# Mutating a minibinder against beta-phosphoglucomutase

The target is bacterial beta-phosphoglucomutase, an enzyme that interconverts beta-glucose 1-phosphate and glucose 6-phosphate. The site spans several helices and adjoining loops, where hydrophobic side chains lie among polar and charged ones.

Target sequence: MDLKGVIFDLDGVITKTADVHFTAWQRIFIEFLQSKNAPASFTYEDDYVPYVDGKPRYKGVESFLESRGYKLPYGEITDEAGKETICGIGNRKNDVFREVIQQEGVNFYEGTINFINDLKAQNIQMGVASSSKNCQFILETVGLAKEFETIVDGVVSHEMGLKGKPEPDIFTTAAKNMGLEPANCVVVEDAISGVQAGRKGNFGLVLGVTRTGDKTALKNNGADIVVEDISEISLKEVQEWFKNK

Starting binder: RKTPLEIIREALRAGGDLRAELERAALATGDYSSVEVTSLFLLSSRDGRTVTEVYRLKVVRNDGSLPRPEVFQFRVRVDEDDPDKNTAEIFLR

Backbone model:
């Protein structure tokens, strides 16, 4: 088979923003719990991964709050940030995320950018699939949006009624928008729910990029190859993968 | 008073090492006690004629008016054949 397309996640793959998302979630949920005089804790392993990671914004709010026994009105997507509705809290998260970006800037994985340059040189199609509603905005702001044939982000996913990770919908939609079969495409992901989505979608290669160094977690959850940085694998090696399938 | 974008454009027109020229131009204003320029990435155009270079500029004012550094991210589009076509744009501040 021939490699025909590559679909990247944004956070933790192109941009060093996975931790920015976690920081924003942690801040808003600690603020909420403190306002209720409740034990104010929000950790990556116990709270973020099981209840928030990979979900559309407002479903992440609802899921975490329910895990702590809170049930709020859903509200409206136009609710002011911080209003005690699912939407108001989610809009507060967006404000905090953007504040952190303004204060610290956006950082990038150089290995991923170099791989994108290699794909461009060989006219291989590229897309982005992300749960984040900020993905289109970030890519446009930094000048990367035009490199991608399709961007399936949190806004597009909501409009189309797509299921979130670990369901394959955002990746299979990206492949379809590119006119490609999943079997001819790579999914590049750093998260367990993302490699699961790539595997469920029957992609030709699910390339895991571990940001923690734990290759086993990604491998056991659907990644075909796991690297610690994309610079560890060349475009030629990826093309050979497809030739040997 | 020069804006960050004016400082970046001055450094770009001076030629040579953009990081060194940007540090020089920013310090020459008298407004900053430190200036740090970090290269974030480079992106080649499909035709190979231009390169987009993305940087972070981090400055500390010398008057103590701000409790933390100011951070700007900017891109320079470099024309391989004609430096007069080079452009600069701040996209985060």
């Amino acid at each position: 088979m021939d490699l025909k397309g590559v679909i990247f996640d944004l956070d933790g793959v192109i941009t060093k923003t996975a931790d920015v998302h976690f920081t924003a979630w942690q801040r808003i949920f600690i603020e909420f719990l403190q306002s209720k005089n409740a034990p104010a804790s929000f950790t990556y392993e116990d709270d973020y991964v099981p209840y928030v990671d990979g979900k559309p914004r407002y479903k992440g709010v609802e899921s975490f709050l329910e895990s702590r026994g809170y049930k709020l009105p859903y509200g409206e997507i136009t609710d002011e940030a911080g209003k005690e509705t699912i939407c108001g809290i989610g809009n507060r998260k967006n404000d905090v995320f953007r504040e952190v970006i303004q204060q610290e800037g956006v950082n990038f994985y150089e290995g991923t950018i170099n791989f994108i340059n290699d794909l461009k040189a060989q006219n291989i199609q590229m897309g982005v699939a992300s749960s984040s509603k900020n993905c289109q905005f970030i890519l446009e702001t930094v000048g990367l949006a035009k490199e991608f044939e399709t961007i399936v982000d949190g806004v597009v996913s909501h409009e189309m009624g797509l299921k979130g990770k670990p369901e394959p919908d955002i990746f299979t939609t990206a492949a379809k928008n590119m006119g490609l079969e999943p079997a001819n495409c790579v999914v590049v992901e750093d998260a367990i729910s993302g490699v699961q989505a790539g595997r469920k979608g029957n992609f030709g290669l699910v390339l895991g990029v571990t940001r923690t160094g734990d290759k086993t977690a990604l491998k056991n959850n659907g990644a075909d190859i796991v690297v610690e940085d994309i610079s560890e694998i060349s475009l030629k090696e990826v093309q050979e993968w497809f030739k040997n399938k | 008073r020069k804006t960050p974008l004016e400082i970046i454009r001055e450094a770009l027109r001076a030629g040579g090492d953009l990081r060194a020229e940007l540090e020089r131009a920013a310090l020459a204003t008298g407004d900053y006690s430190s200036v740090e320029v970090t290269s974030l990435f480079l992106l080649s155009s499909r035709d190979g004629r231009t390169v987009t270079e993305v940087y972070r500029l981090k400055v500390v004012r010398n008057d103590g008016s701000l409790p933390r550094p100011e951070v700007f991210q900017f891109r320079v589009r470099v024309d391989e054949d004609d430096p007069d076509k080079n452009t600069a744009e701040i996209f985060l501040r």

Every complex described here is a model, and every binding outcome is predicted from such models rather than measured. The binder has 93 residues, so any residue numbered above 100 belongs to the target.

## L43F/V71Y

Binder L43, on the first strand, rests against target L144 and E147, while V71, on the third, only grazes Q103 and E104. The double mutant ranks far lower than the starting design.

F43 keeps the leucine's partners, and Y71 meets T141 and V142 and hydrogen-bonds to the V106 backbone. However, the pose shifts, and binder Q73 loses its hold on G105 and V106. The added bulk may displace the binder, though neither mutation can be blamed separately.

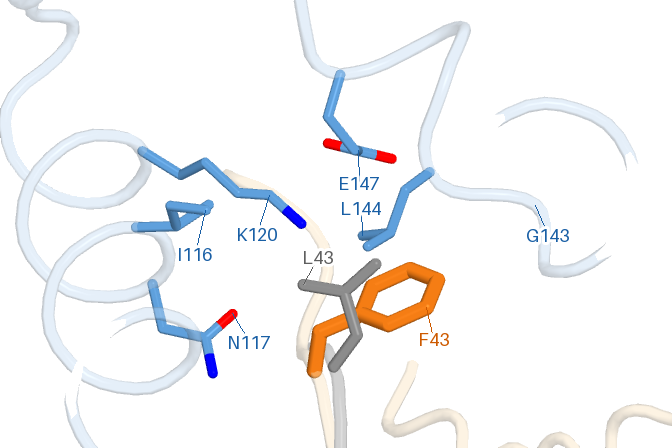
L43F near target L144 and E147, with the old side chain gray, the new one orange and target residues blue. Here and below, any dashes link polar atoms that lie close in one sampled model; some don't hold up in repeat predictions, and the text doesn't count them.

## L43I

This step changes only the leucine that touches target L144 and E147, replacing it with its isomer. Computed binding goes down.

I43 retains L144 but loses E147, and contacts from binder R75 to V142 and from L92 to V106 also disappear. Since hydrophobicity hardly changes, shape is the likely cause: isoleucine branches closer to the backbone.

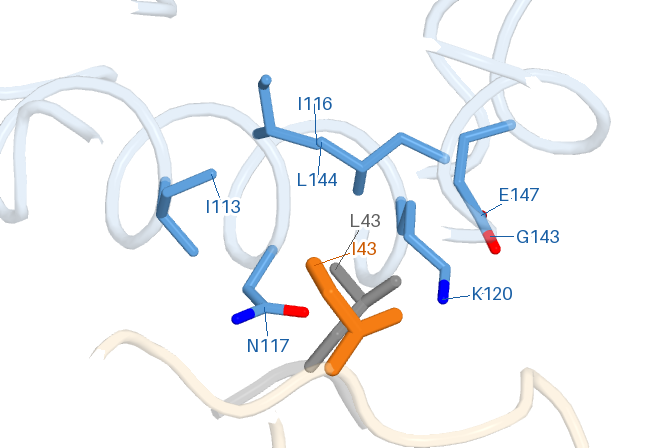
L43I among target I113, L144 and E147.

## R75T/R93D

On the binder's third strand, R75 hydrogen-bonds to the backbone of target T141 and V142; the terminal R93 has no lasting partner. The pair is computed to be unfavorable.

T75 merely brushes V142, and D93 stays unengaged. Threonine is probably too short to replace the arginine's bonds, although the charge changes could also matter. A new salt bridge from binder R46 to target E149 does not make up the difference.

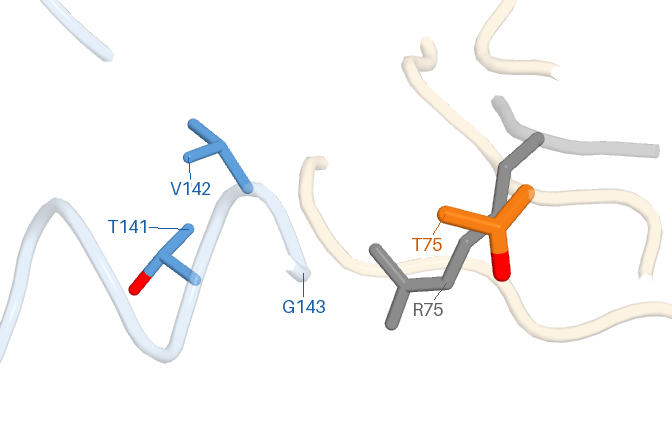
R75T beside target T141, V142 and G143.

## F41M

Binder F41 projects from the first strand into a hydrophobic patch formed by target F108, I113 and L144. With methionine here, the design ranks lower.

M41 touches the same residues, while elsewhere R75 loses its bond to V142. A flexible chain probably fills this patch less well than a broad, rigid ring.

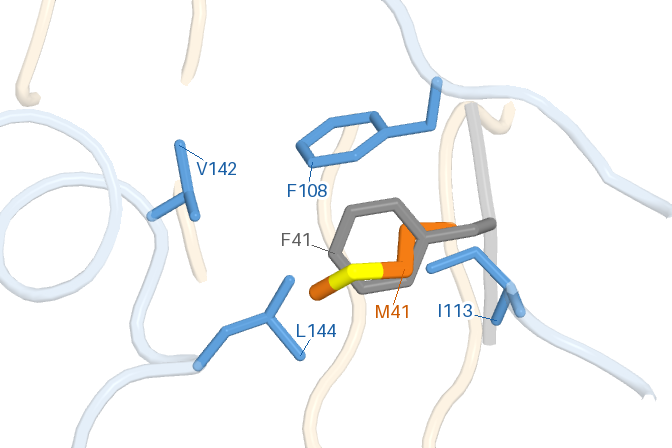
F41M against target F108, I113, V142 and L144.

## L40K/L43V

Both leucines lie on the binder's first strand, L40 against target F108 and L43 against L144 and E147. The ranking is about unchanged, and the starting design stays in place.

The binder now adopts a different pose, with V43 against target E110 and K40 skimming I101 and E104 through V106. This result therefore says little about whether valine could do the leucine's job in the original arrangement.

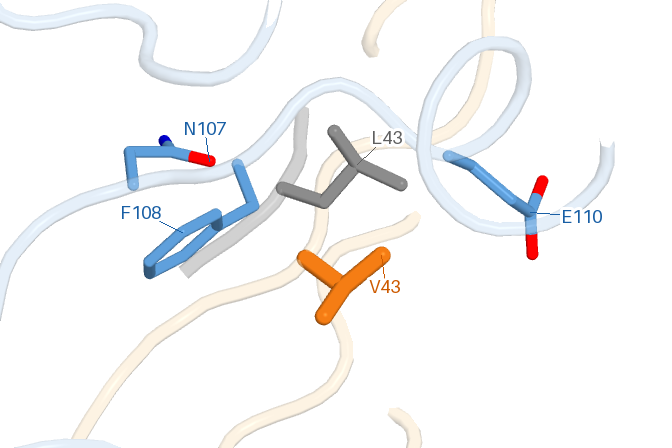
L43V near target N107, F108 and E110, with the old binder laid onto the new pose.

## L92H

In the binder's terminal loop, L92 lies against target G105, V106 and T141. Histidine lowers computed binding.

H92 keeps only T141, and binder Q73 and R75 each give up a contact. A more polar ring seems a poorer match for this surface than leucine.

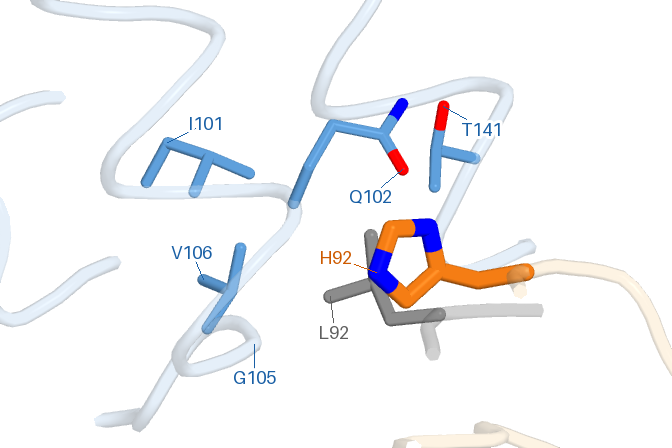
L92H beside target G105, V106 and T141.

## L42W/R77Q

Binder L42 hydrogen-bonds through its backbone to target N117, and R77, on the third strand, sits near the similarly charged K146. Computed binding hardly moves, so neither mutation is kept.

W42 preserves the bond, as expected for a main-chain interaction, but adds no packing. Q77 removes the possible repulsion without finding a partner. Both changes may be unimportant, or their effects may cancel.

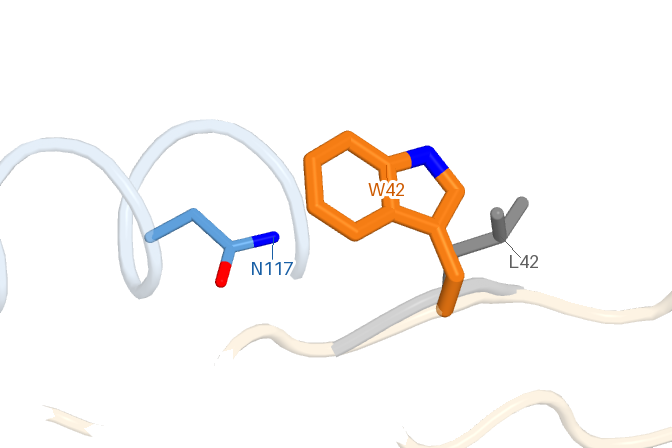
L42W next to target N117.

## L43N/R56Q

Binder L43 contacts target L144 and E147, while R56, on the second strand, hydrogen-bonds to N107. This combination is computed to be strongly unfavorable.

The model cannot place the binder reliably, so there are no new contacts to interpret. Putting a polar amide against L144 and shortening the side chain that reaches N107 could both contribute.

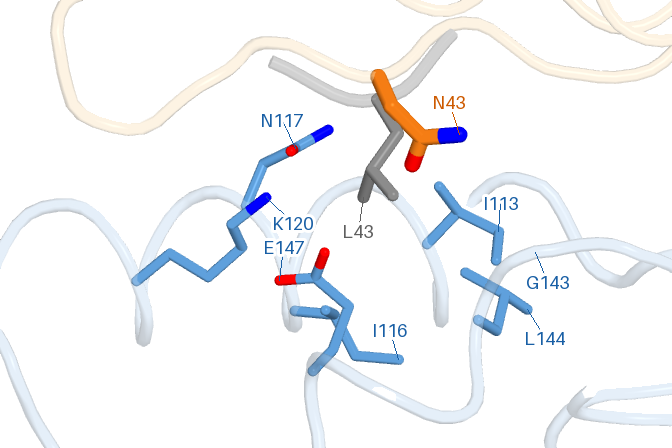
L43N near target L144 and E147, with the variant laid onto the earlier design's pose.

## Q73N

Q73, on the binder's third strand, lies against target G105 and V106 and bonds to the V106 backbone. Shortened by one methylene, it gives a design that ranks higher and becomes the best design so far.

N73 switches loops, bonding to the T141 backbone and touching T141 and V142. Binder F41 now also reaches V142, R56 bonds to the V106 backbone, and K58 forms a salt bridge with E104. The shorter amide appears to let the sheet settle more favorably, even though R75 loses its backbone partners and L92 leaves V106.

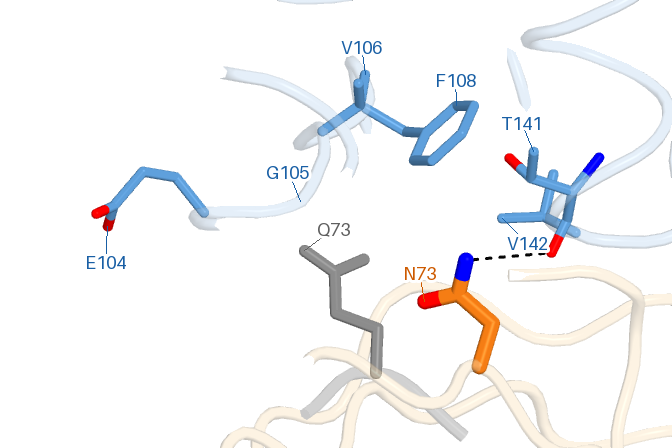
Q73N among target G105, V106, T141 and V142.

## S44Y/T52S

With Q73N in place, binder S44 on the first strand uses its backbone to bond to target N117 and K120. T52, on the second, makes no stable contact. Computed binding goes up, and both mutations are carried forward.

Y44 keeps those bonds and adds packing against N117, while S52 remains unengaged. The tyrosine's extra surface is the more plausible explanation, but no step separates the two mutations.

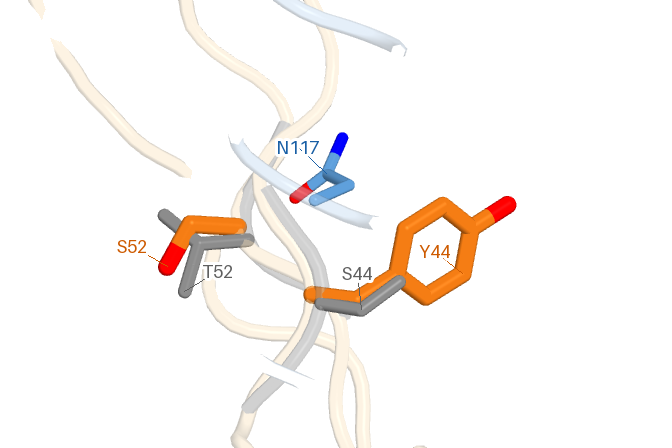
S44Y/T52S with target N117.

## R9E

R9 sits in the binder's first helix, without a steady partner on the target. Reversing its charge leaves the design about level with the best design so far, and arginine stays. E9 is equally uninvolved, which probably explains the indifference.

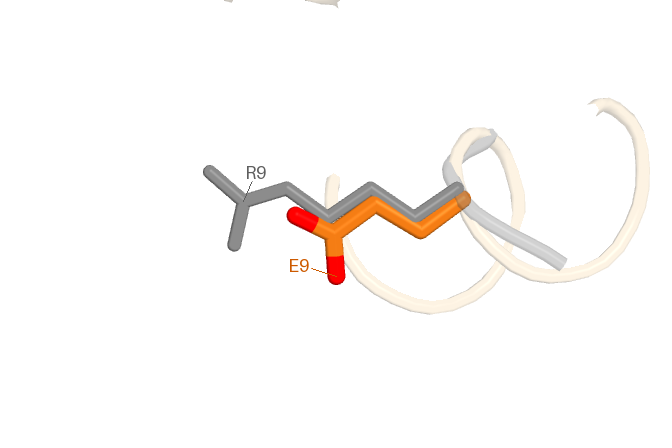
R9E, with no target residue close enough to draw.

## I7L

Binder I7, in the same helix, also lacks a persistent target contact. The mutation is computed to be roughly neutral and is not retained. L7 stays off the interface, and a new bond from binder R46 to the K120 backbone brings no evident benefit.

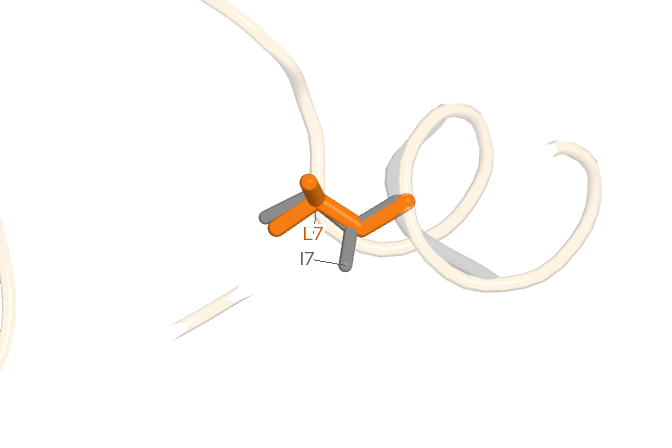
I7L, with no target residue within drawing distance.

## R46V

R46, in the loop after the binder's first strand, leans against target K120. The valine variant ranks lower than the best design so far.

V46 only grazes K120, A121 and N123. Although arginine and lysine are both positive, their long aliphatic stems can pack together, and valine probably lacks the reach.

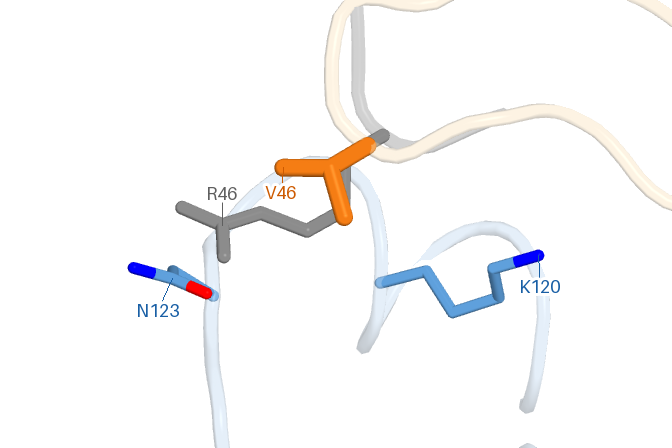
R46V beside target K120 and N123.

## R13A/R49K

Neither binder R13, in the first helix, nor R49, in a loop, engages the target consistently. Replacing both makes little difference to the ranking, and the pair is dropped. A13 and K49 find no partners either, consistent with positions outside the interface.

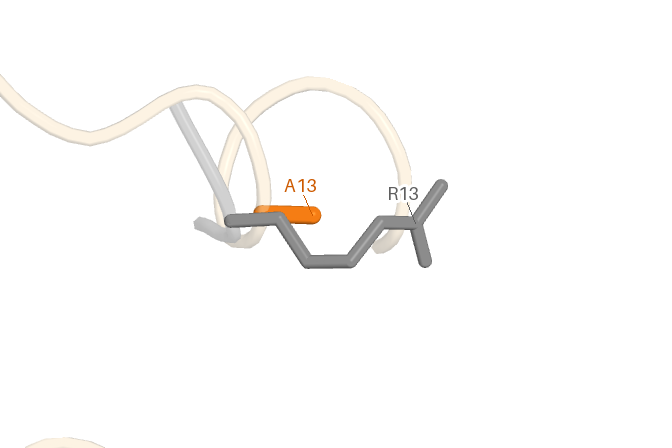
R13A, with no target residue near enough to show.

## F41V/R75H

In the best design so far, F41 contacts target F108, I113, V142 and L144, while R75 just brushes G143. Computed binding goes down sharply.

V41 loses V142, and H75 has no stable partner. Binder R56 also loses its bond to V106, and V71 lets go of Q102. An underfilled hydrophobic patch would fit the earlier methionine result, though R75H may share responsibility.

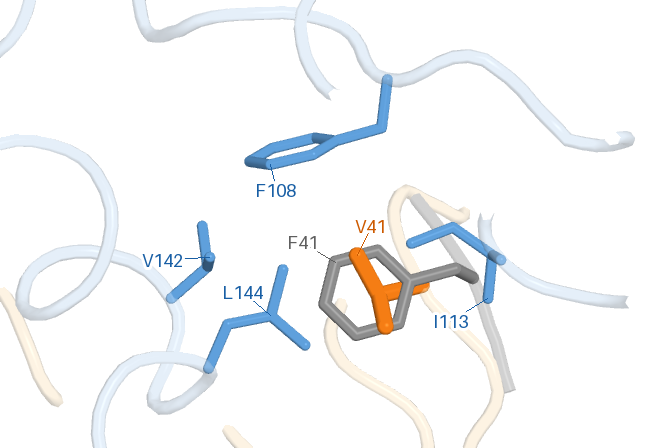
F41V facing target F108, I113, V142 and L144.

## Q73N/S44Y/T52S and what the target wants

The best design overall carries Q73N/S44Y/T52S. It ranks far higher than the start, and its interface is predicted with confidence.

Final binder: RKTPLEIIREALRAGGDLRAELERAALATGDYSSVEVTSLFLLYSRDGRTVSEVYRLKVVRNDGSLPRPEVFNFRVRVDEDDPDKNTAEIFLR

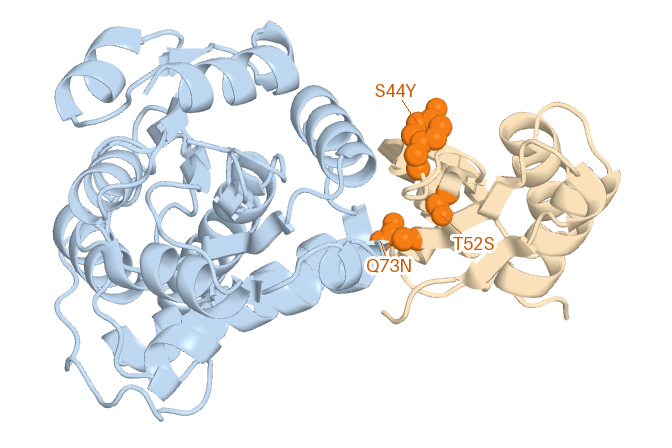
The final complex, with the target pale blue, the binder pale orange and side chains that differ from the start as orange spheres.

The predictions favor a hydrophobic center on the binder's first strand: phenylalanine at 41 against target F108, I113, V142 and L144, and leucine at 43 against L144 and E147. Alongside, the backbone at 42 and 44 bonds to N117, and at 44 also to K120. Tyrosine at 44, tested only with T52S, adds packing, and a long side chain at 46 reaches K120.

Across the sheet, they favor a short amide at 73 directed at the T141 backbone. In the model, binder R56 bonds to V106 and N107, K58 pairs with E104, and V71 lies along Q102 through G105, with a main-chain bond to Q102. P69 covers Q103, and F91 covers T141 through G143.

The predictions argue against methionine at 41, isoleucine at 43, valine at 46 and histidine at 92. Paired mutations also caution against shrinking 41 or 75, making 43 polar while shortening 56, or enlarging 43 and 71 together. The changes tried away from the interface offer no computed gain.